# Side-chain replacements in a nanobody against a RatA family toxin

Target, a bacterial type II toxin-antitoxin system RatA family toxin: MQHSDSKHLPYSCRQWFTLVADIESYPAFLPGWSSARILQSDGSRLQVEQQLRLGPLDLRFHSTAQLENCTRILITSNDGPFRNMTIDWRFAPLPEDHCQVSVEITLALRAGLLKRPLEQALGHSSGQLLRLFEQRAHALYSVR

Starting nanobody (VHH): EVQLVESGGGLVQAGGSLRLSCVASGITIEYTRMAWYRQPPGNERDWVATIFIELLHYADSVKGRFTVSRDNAKNTLYLQMNSLEPEDTATYYCWDKLRDIWGQGTLVTVSS

Co-folded model of the target and the binder:
Amino acid sequence: MQHSDSKHLPYSCRQWFTLVADIESYPAFLPGWSSARILQSDGSRLQVEQQLRLGPLDLRFHSTAQLENCTRILITSNDGPFRNMTIDWRFAPLPEDHCQVSVEITLALRAGLLKRPLEQALGHSSGQLLRLFEQRAHALYSVR
Amino acid sequence: EVQLVESGGGLVQAGGSLRLSCVASGITIEYTRMAWYRQPPGNERDWVATIFIELLHYADSVKGRFTVSRDNAKNTLYLQMNSLEPEDTATYYCWDKLRDIWGQGTLVTVSS
């Protein structure tokens, strides 16, 4: 499975990078995330443990997040349900302190039965994922 | 070895200001969730503020008076404390959440 999306969004790339890098907050706004913990941090490299609850399924996995100076976050895993998982976030500056936010998701699953539940959690299209992050960004960064 | 060293505490009159520093070694704090806590005399430690990249959160009791910031080049976390009140008297600590490491603390005394 491979999905990609890109959007021109308000707020700076540093703000978007921060929001995506704040992995431990994902359960607060991403459906299906029951927990997310950073287990180790070595400068710009994070080791993360996450748990997804997808209907009757309870999936636990570890991932590595490589943080690149407000331009890219590369998340990889070969644990739990994933033979190979790659989530590649990119942030490109636009005029007026806006940001082009792009995400590319590539999944190879260990079992075919997991495809539909994981597509519902991760692959409600990349557009749905970006909408959830956009809603979170408005909650964090907009002034009322 | 990760070490956090606070400084900048002292005696100040009510209404005054202080800036606390927390110098980190053995880690790069730019992408680390860091916090300030304080322990009033005879009491438990209370959360003051948290910083992660551009995300800043403050306890209600200090909002508008305290500001947390970070200097990545100096690997140093700051707490700017303005409009100090006697109730702000405490030992102030910085904290690395991931490693559960505390500094030694720096005492702030606010006299009326």

The site on the target combined a helical face (R14, F17, T18, A21, E24), strand residues (I38 to D42, L46, L67) and adjoining loops (D22, G43, S44, N69, C70). Nanobody positions are numbered sequentially along the chain, not by an antibody scheme. Every structure and binding outcome described here was computed rather than measured.

In the starting design, the binder's CDR1 set Y31 against the target's F17, S44 and L67, and paired R33 with its D22. CDR2 covered the helical face with F52, I53, E54 and L55. CDR3 formed a salt bridge from K97 to the target's E24 and met the strand through L98 and R99. Each candidate was compared with the parent sequence, meaning the best design up to that point.

## L to S at position 98 and R to F at position 99

In CDR3, L98 had rested along the target's strand from I38 to S41, and R99 had hydrogen-bonded to the backbone of S41. The predicted verdict on the pair was a large gain, and this candidate became the parent sequence.

S98 hydrogen-bonded to the target's E24 and still touched I38, while F99 took over the packing from I38 to S41. The binder shifted, so that its T28 formed hydrogen bonds to the backbone of the target's S41 and G43, and its E54 left T18. A small polar group beside the acid and a flat ring on the strand probably suited this surface, although the two contributions were not separated here.

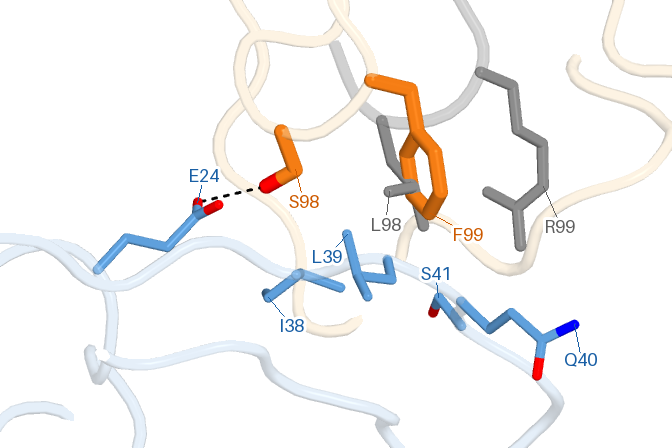
L to S at 98 and R to F at 99 beside the target's E24 and I38 to S41, with old side chains gray, new ones orange and target residues blue. These views use one predicted model apiece and draw its polar contacts as dashes; a bond that most other predictions lack is treated as absent in the text.

## F to Y at position 52 and S to R at position 98

The binder's F52, in CDR2, had packed against the target's T18, A21 and D22, and S98 had contacted E24 and I38. Predicted binding after these replacements deteriorated sharply.

No reliable binding arrangement emerged. The added hydroxyl may have fitted poorly against the helix, or arginine may have been too long for the serine's place despite the acid nearby. Neither could be blamed alone.

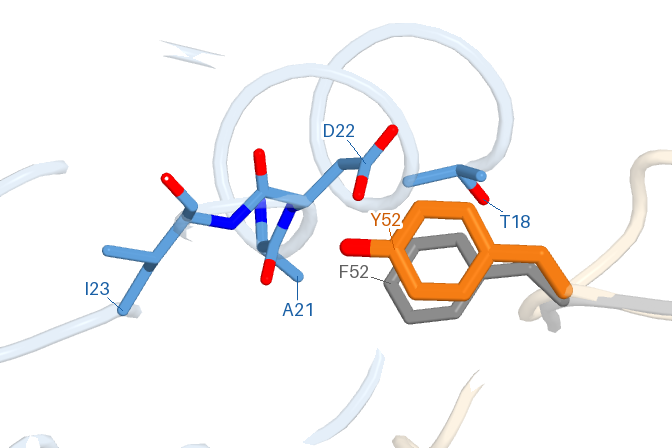
F to Y at 52, overlaid on the parent's pose, near the target's T18, A21 and D22.

## R to F at position 33 and L to R at position 55

R33 in CDR1 had formed a salt bridge with the target's D22, and L55 in CDR2 had lain against its T18 and Y141. With both replaced, predicted affinity fell steeply.

The complex could not be modelled with confidence. Phenylalanine could not keep the salt bridge, and arginine brought a charge to a packing position. Either might have accounted for the loss.

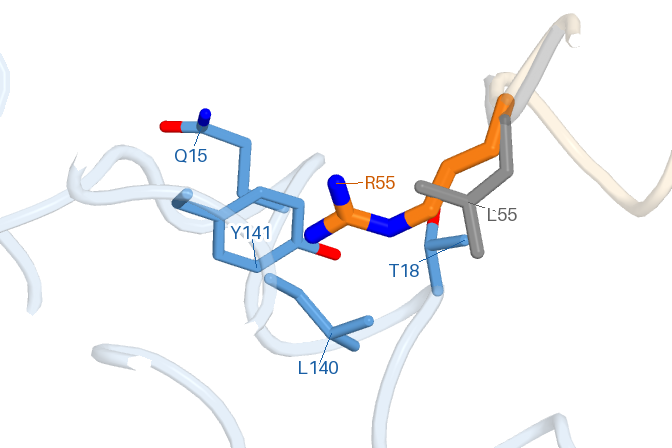
L to R at 55, overlaid on the parent's pose, near the target's Q15, T18, L140 and Y141.

## F to W at position 99

The binder's F99 had covered the target's strand from I38 to S41. The computed verdict on the larger ring was a heavy loss.

W99 hydrogen-bonded to the backbone of the target's S41 but gave up the packing, and the binder's T28 lost its bonds to S41 and G43. Elsewhere, the binder's Y31 bonded to the target's N69 backbone and E54 returned to T18, while framework R70 approached the like-charged target R14. The indole seemingly could not lie where the phenyl ring had, and the new contacts did not compensate.

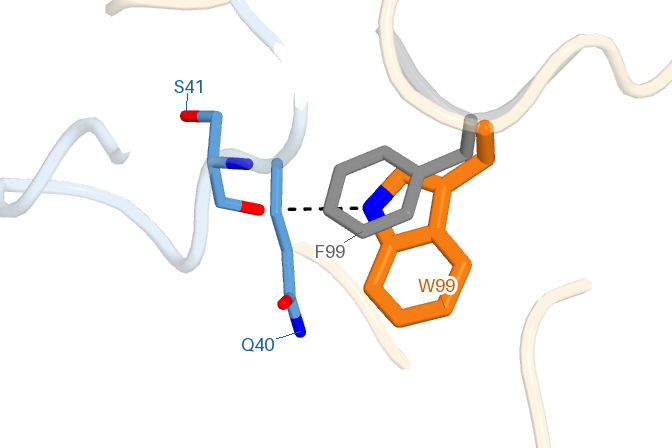
F to W at 99 beside the target's Q40 and S41, with the parent overlaid on the new pose.

## E to G at position 54

E54 in CDR2 had packed against the target's R14 and formed a salt bridge with it. Binding after this replacement was predicted to be far weaker.

The binder had no dependable placement. Glycine removed all side-chain contact with R14 and may also have loosened the loop.

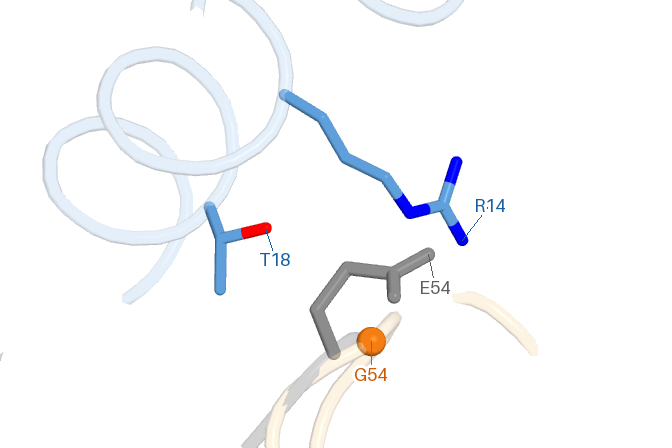
E to G at 54 near the target's R14 and T18.

## F to S at position 99

This replacement exchanged the binder's ring on target residues I38 to S41 for a small polar group. Modelled affinity dropped markedly.

S99 made no lasting contact with the target. The binder's T28 lost its backbone pairing with the target's S41, Y31 left L46 and F52 left T18, although E54 regained T18. Taken with the tryptophan result, this suggested that a ring of phenylalanine's size helped seat the neighbouring loops as well as covering the strand.

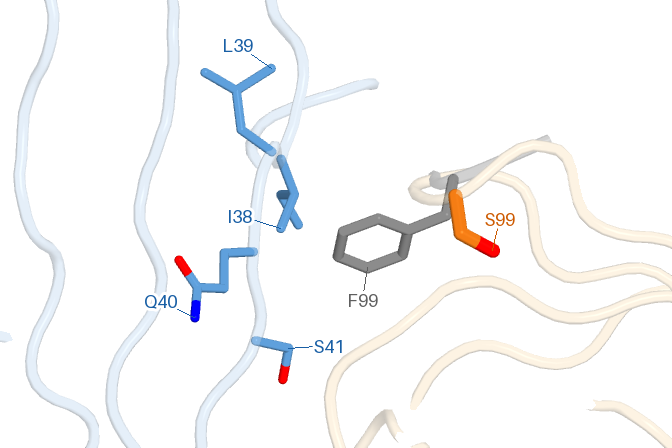
F to S at 99 beside the target's I38, L39, Q40 and S41.

## S to M at position 98

The binder's S98 had hydrogen-bonded to the target's E24 and packed against I38. The predicted verdict on methionine was a large loss.

No convincing complex was obtained. The replacement removed the hydroxyl and added a long nonpolar chain beside an acid and next to the binder's F99, so lost bonding and crowding were both plausible causes.

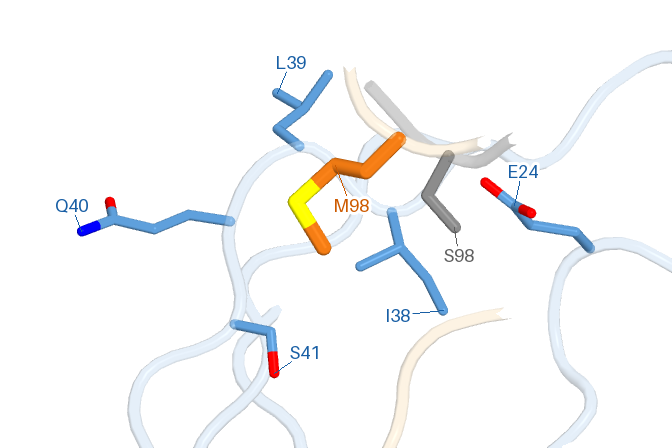
S to M at 98 near the target's E24 and I38 to S41.

## E to Y at position 54

The binder's E54 had lain against the target's R14, paired with it by charge. Predicted binding after this replacement improved, and the candidate became the parent sequence.

Y54 stayed against R14, extended the packing to the target's N69 and C70, and hydrogen-bonded to N69. The salt bridge was therefore dispensable. Aromatic rings sit well against arginine, and the wider contact probably outweighed the lost ion pair, whereas glycine had offered nothing in exchange.

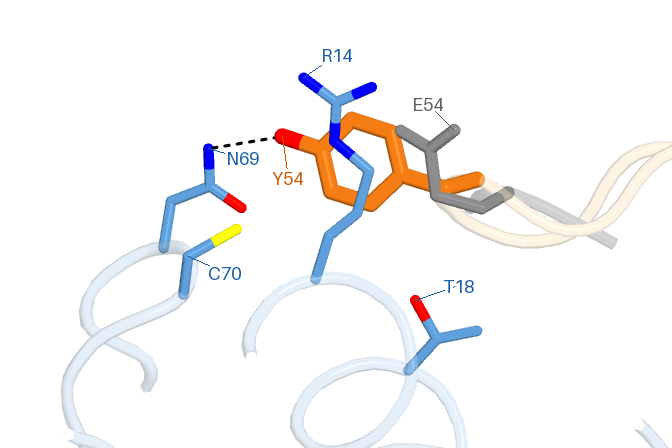
E to Y at 54 among the target's R14, T18, N69 and C70.

## I to R at position 27 and S to F at position 98

I27 in CDR1 had only grazed the target's S41, while S98 had contacted its E24 and I38. With these two replacements, computed affinity fell substantially.

R27 packed against the target's S41 and hydrogen-bonded to it, including its backbone. F98 kept contact with I38, and the binder's K97 formed a salt bridge with E24. However, the serine's hydrogen bond was gone, and the binder's T28 lost its bonds to S41 and its packing on D42. Arginine may have displaced T28, or the new ring may have unsettled CDR3.

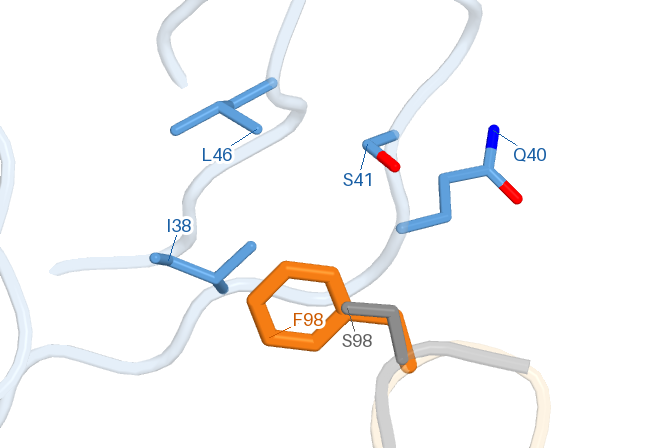
S to F at 98 near the target's I38, Q40, S41 and L46, with the parent overlaid on the new pose.

## Y to F at position 31 and F to R at position 52

The binder's Y31 had nestled among the target's F17, S44, L46 and L67, and F52 had covered T18, A21 and D22. Binding after the two replacements was predicted to deteriorate greatly.

The position of the binder became uncertain. Trading a ring for a charged chain over the target's A21 seemed the more disruptive change, but the loss of the tyrosine hydroxyl was not tested separately.

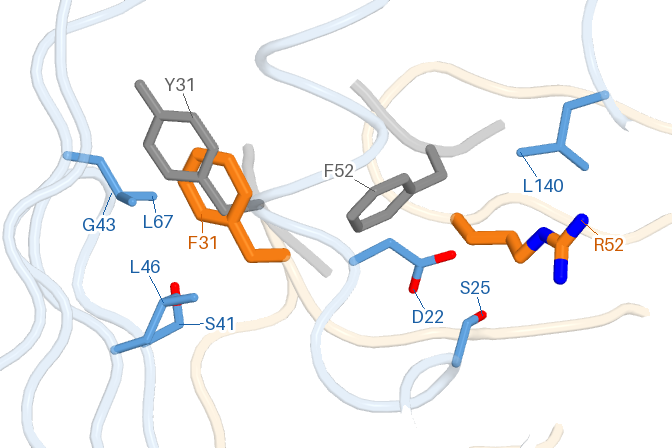
Y to F at 31 and F to R at 52, with target residues including D22, S25, L46 and L67.

## Y to K at position 54 and L to V at position 55

The binder's Y54 had contacted the target's R14, N69 and C70, while L55 by then only brushed T18 and Y141. The modelled verdict on the pair was a severe loss.

No trustworthy arrangement was found. Lysine removed the ring and put a positive charge near the target's R14, which made it the likelier cause, though valine may have contributed.

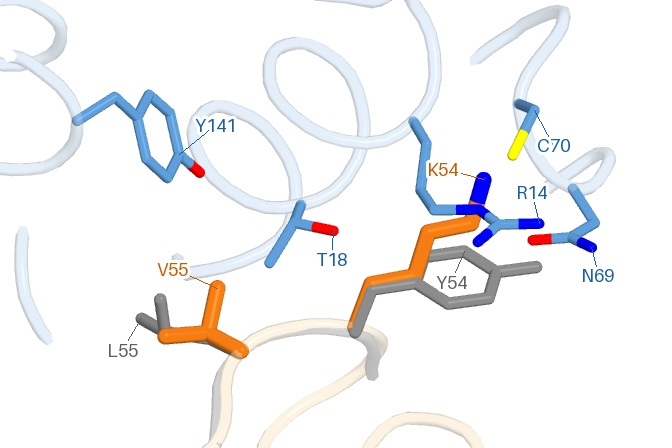
Y to K at 54 and L to V at 55, overlaid on the parent's pose, near the target's R14, T18, N69, C70 and Y141.

## Y to M at position 31 and T to H at position 32

In CDR1, Y31 had packed against the target's F17, S44, L46 and L67, and T32 had made only marginal contact with S41. Predicted binding after these replacements worsened considerably.

The candidate did not settle into a credible complex. Flexible methionine may have filled the tyrosine's place poorly, or histidine's polar ring may have been ill suited to the strand. The paired change left this unresolved.

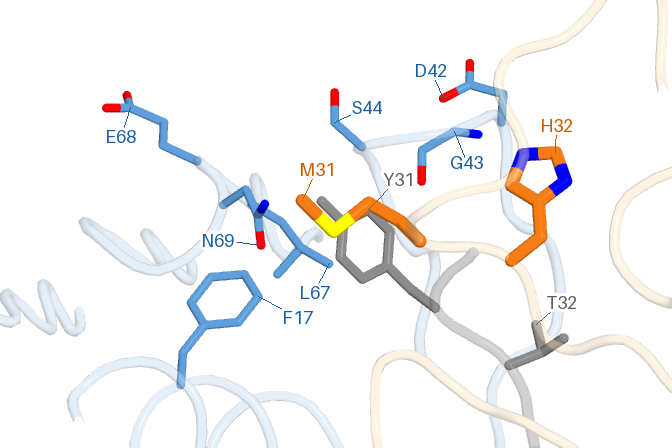
Y to M at 31 and T to H at 32, with target residues including F17, S44, L67 and N69.

## I to E at position 53

I53 in CDR2 had packed against the target's F17 and T18. With glutamate there, expected affinity fell a long way.

No binding geometry was predicted with confidence. The replacement probably put an unpaired charge against a largely nonpolar patch, with the target's acidic D22 nearby.

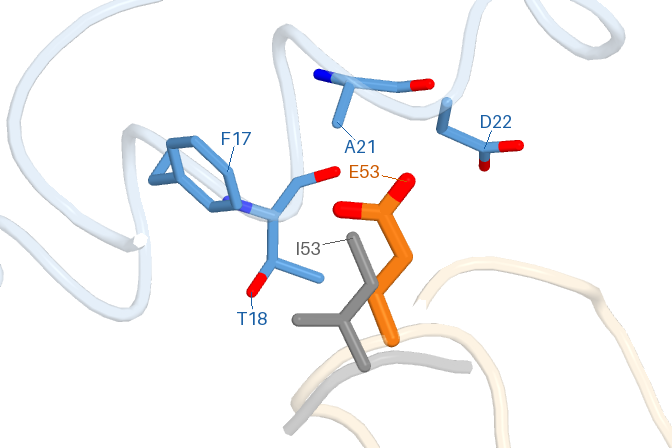
I to E at 53, overlaid on the parent's pose, near the target's F17, T18, A21 and D22.

## S to E at position 98

The binder's S98 had offered its hydroxyl to the target's E24 while touching I38. The predicted verdict on glutamate was a large loss.

E98 packed against E24 and I38, but its charge lay close to the target's D22 and E24, making repulsion a likely cause. Methionine had also fared badly without any charge, so size and the missing hydroxyl probably mattered too.

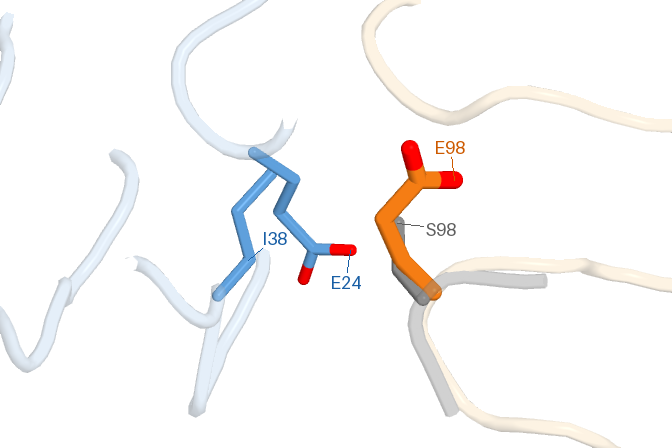
S to E at 98 beside the target's E24 and I38.

## T to L at position 32

T32 in the binder's CDR1 had scarcely reached the target's S41. Computed binding after this replacement improved, and the candidate became the parent sequence.

L32 packed against the target's I38 and S41, while the binder's S98 released I38 and F99 released S41. Leucine thus took over part of the strand from CDR3, probably covering I38 better than serine could. The earlier loss involving histidine here was therefore unlikely to reflect a simple lack of room.

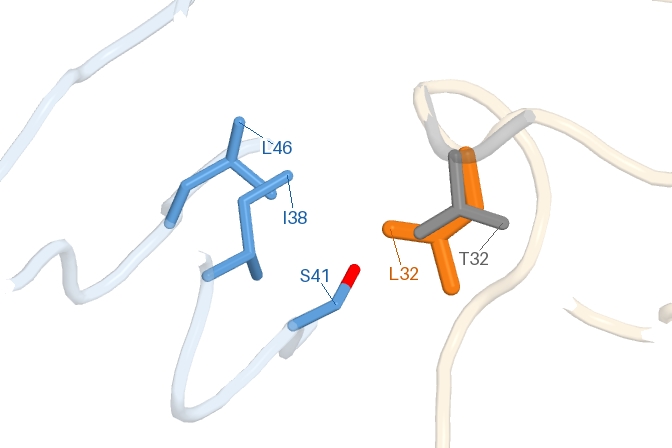
T to L at 32 beside the target's I38, S41 and L46.

## The resulting design

Best sequence overall: EVQLVESGGGLVQAGGSLRLSCVASGITIEYLRMAWYRQPPGNERDWVATIFIYLLHYADSVKGRFTVSRDNAKNTLYLQMNSLEPEDTATYYCWDKSFDIWGQGTLVTVSS

It carried T to L at position 32, E to Y at position 54, L to S at position 98 and R to F at position 99. Its interface was modelled with confidence, and it was predicted to bind far better than the starting nanobody.

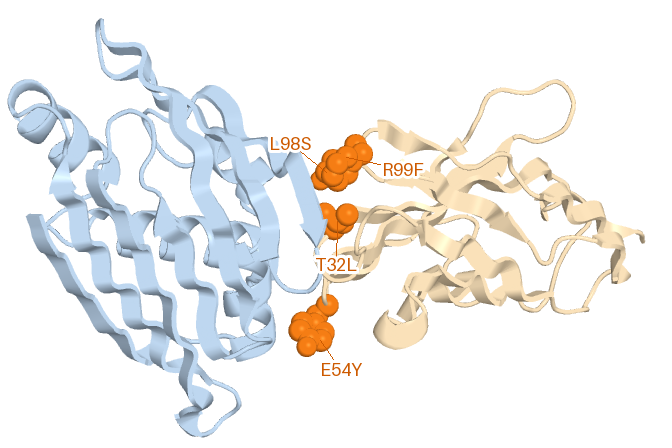
The whole final complex, with the target pale blue, the binder pale orange and the side chains that differ from the start as orange spheres.

## What the predictions favored at this site

Along the target's strand from I38 to S41, the predictions favored nonpolar cover from leucine at binder position 32 and phenylalanine at 99, where both tryptophan and serine did much worse. They also favored keeping the binder's T28 bonded to the backbone of the target's S41 and G43, since disruption there accompanied several losses.

On the helical face, they favored isoleucine over an acid at binder position 53, against the target's F17 and T18. At 54, tyrosine spanning the target's R14, N69 and C70 surpassed glutamate and its salt bridge. Beside the target's E24, they favored a small, neutral hydrogen-bond donor at 98, as every larger replacement of that serine belonged to a much poorer candidate.

The binder's Y31 on the target's F17 and L67, R33 paired with D22, and F52 on T18, A21 and D22 completed the interface. These were only replaced in pairs of changes, so the case for keeping each was less direct. Overall, the predictions argued against putting charge on the nonpolar patches, acids near the target's D22 and E24, or probably a base near its R14, and against side chains that gained a local hydrogen bond at the expense of the wider fit.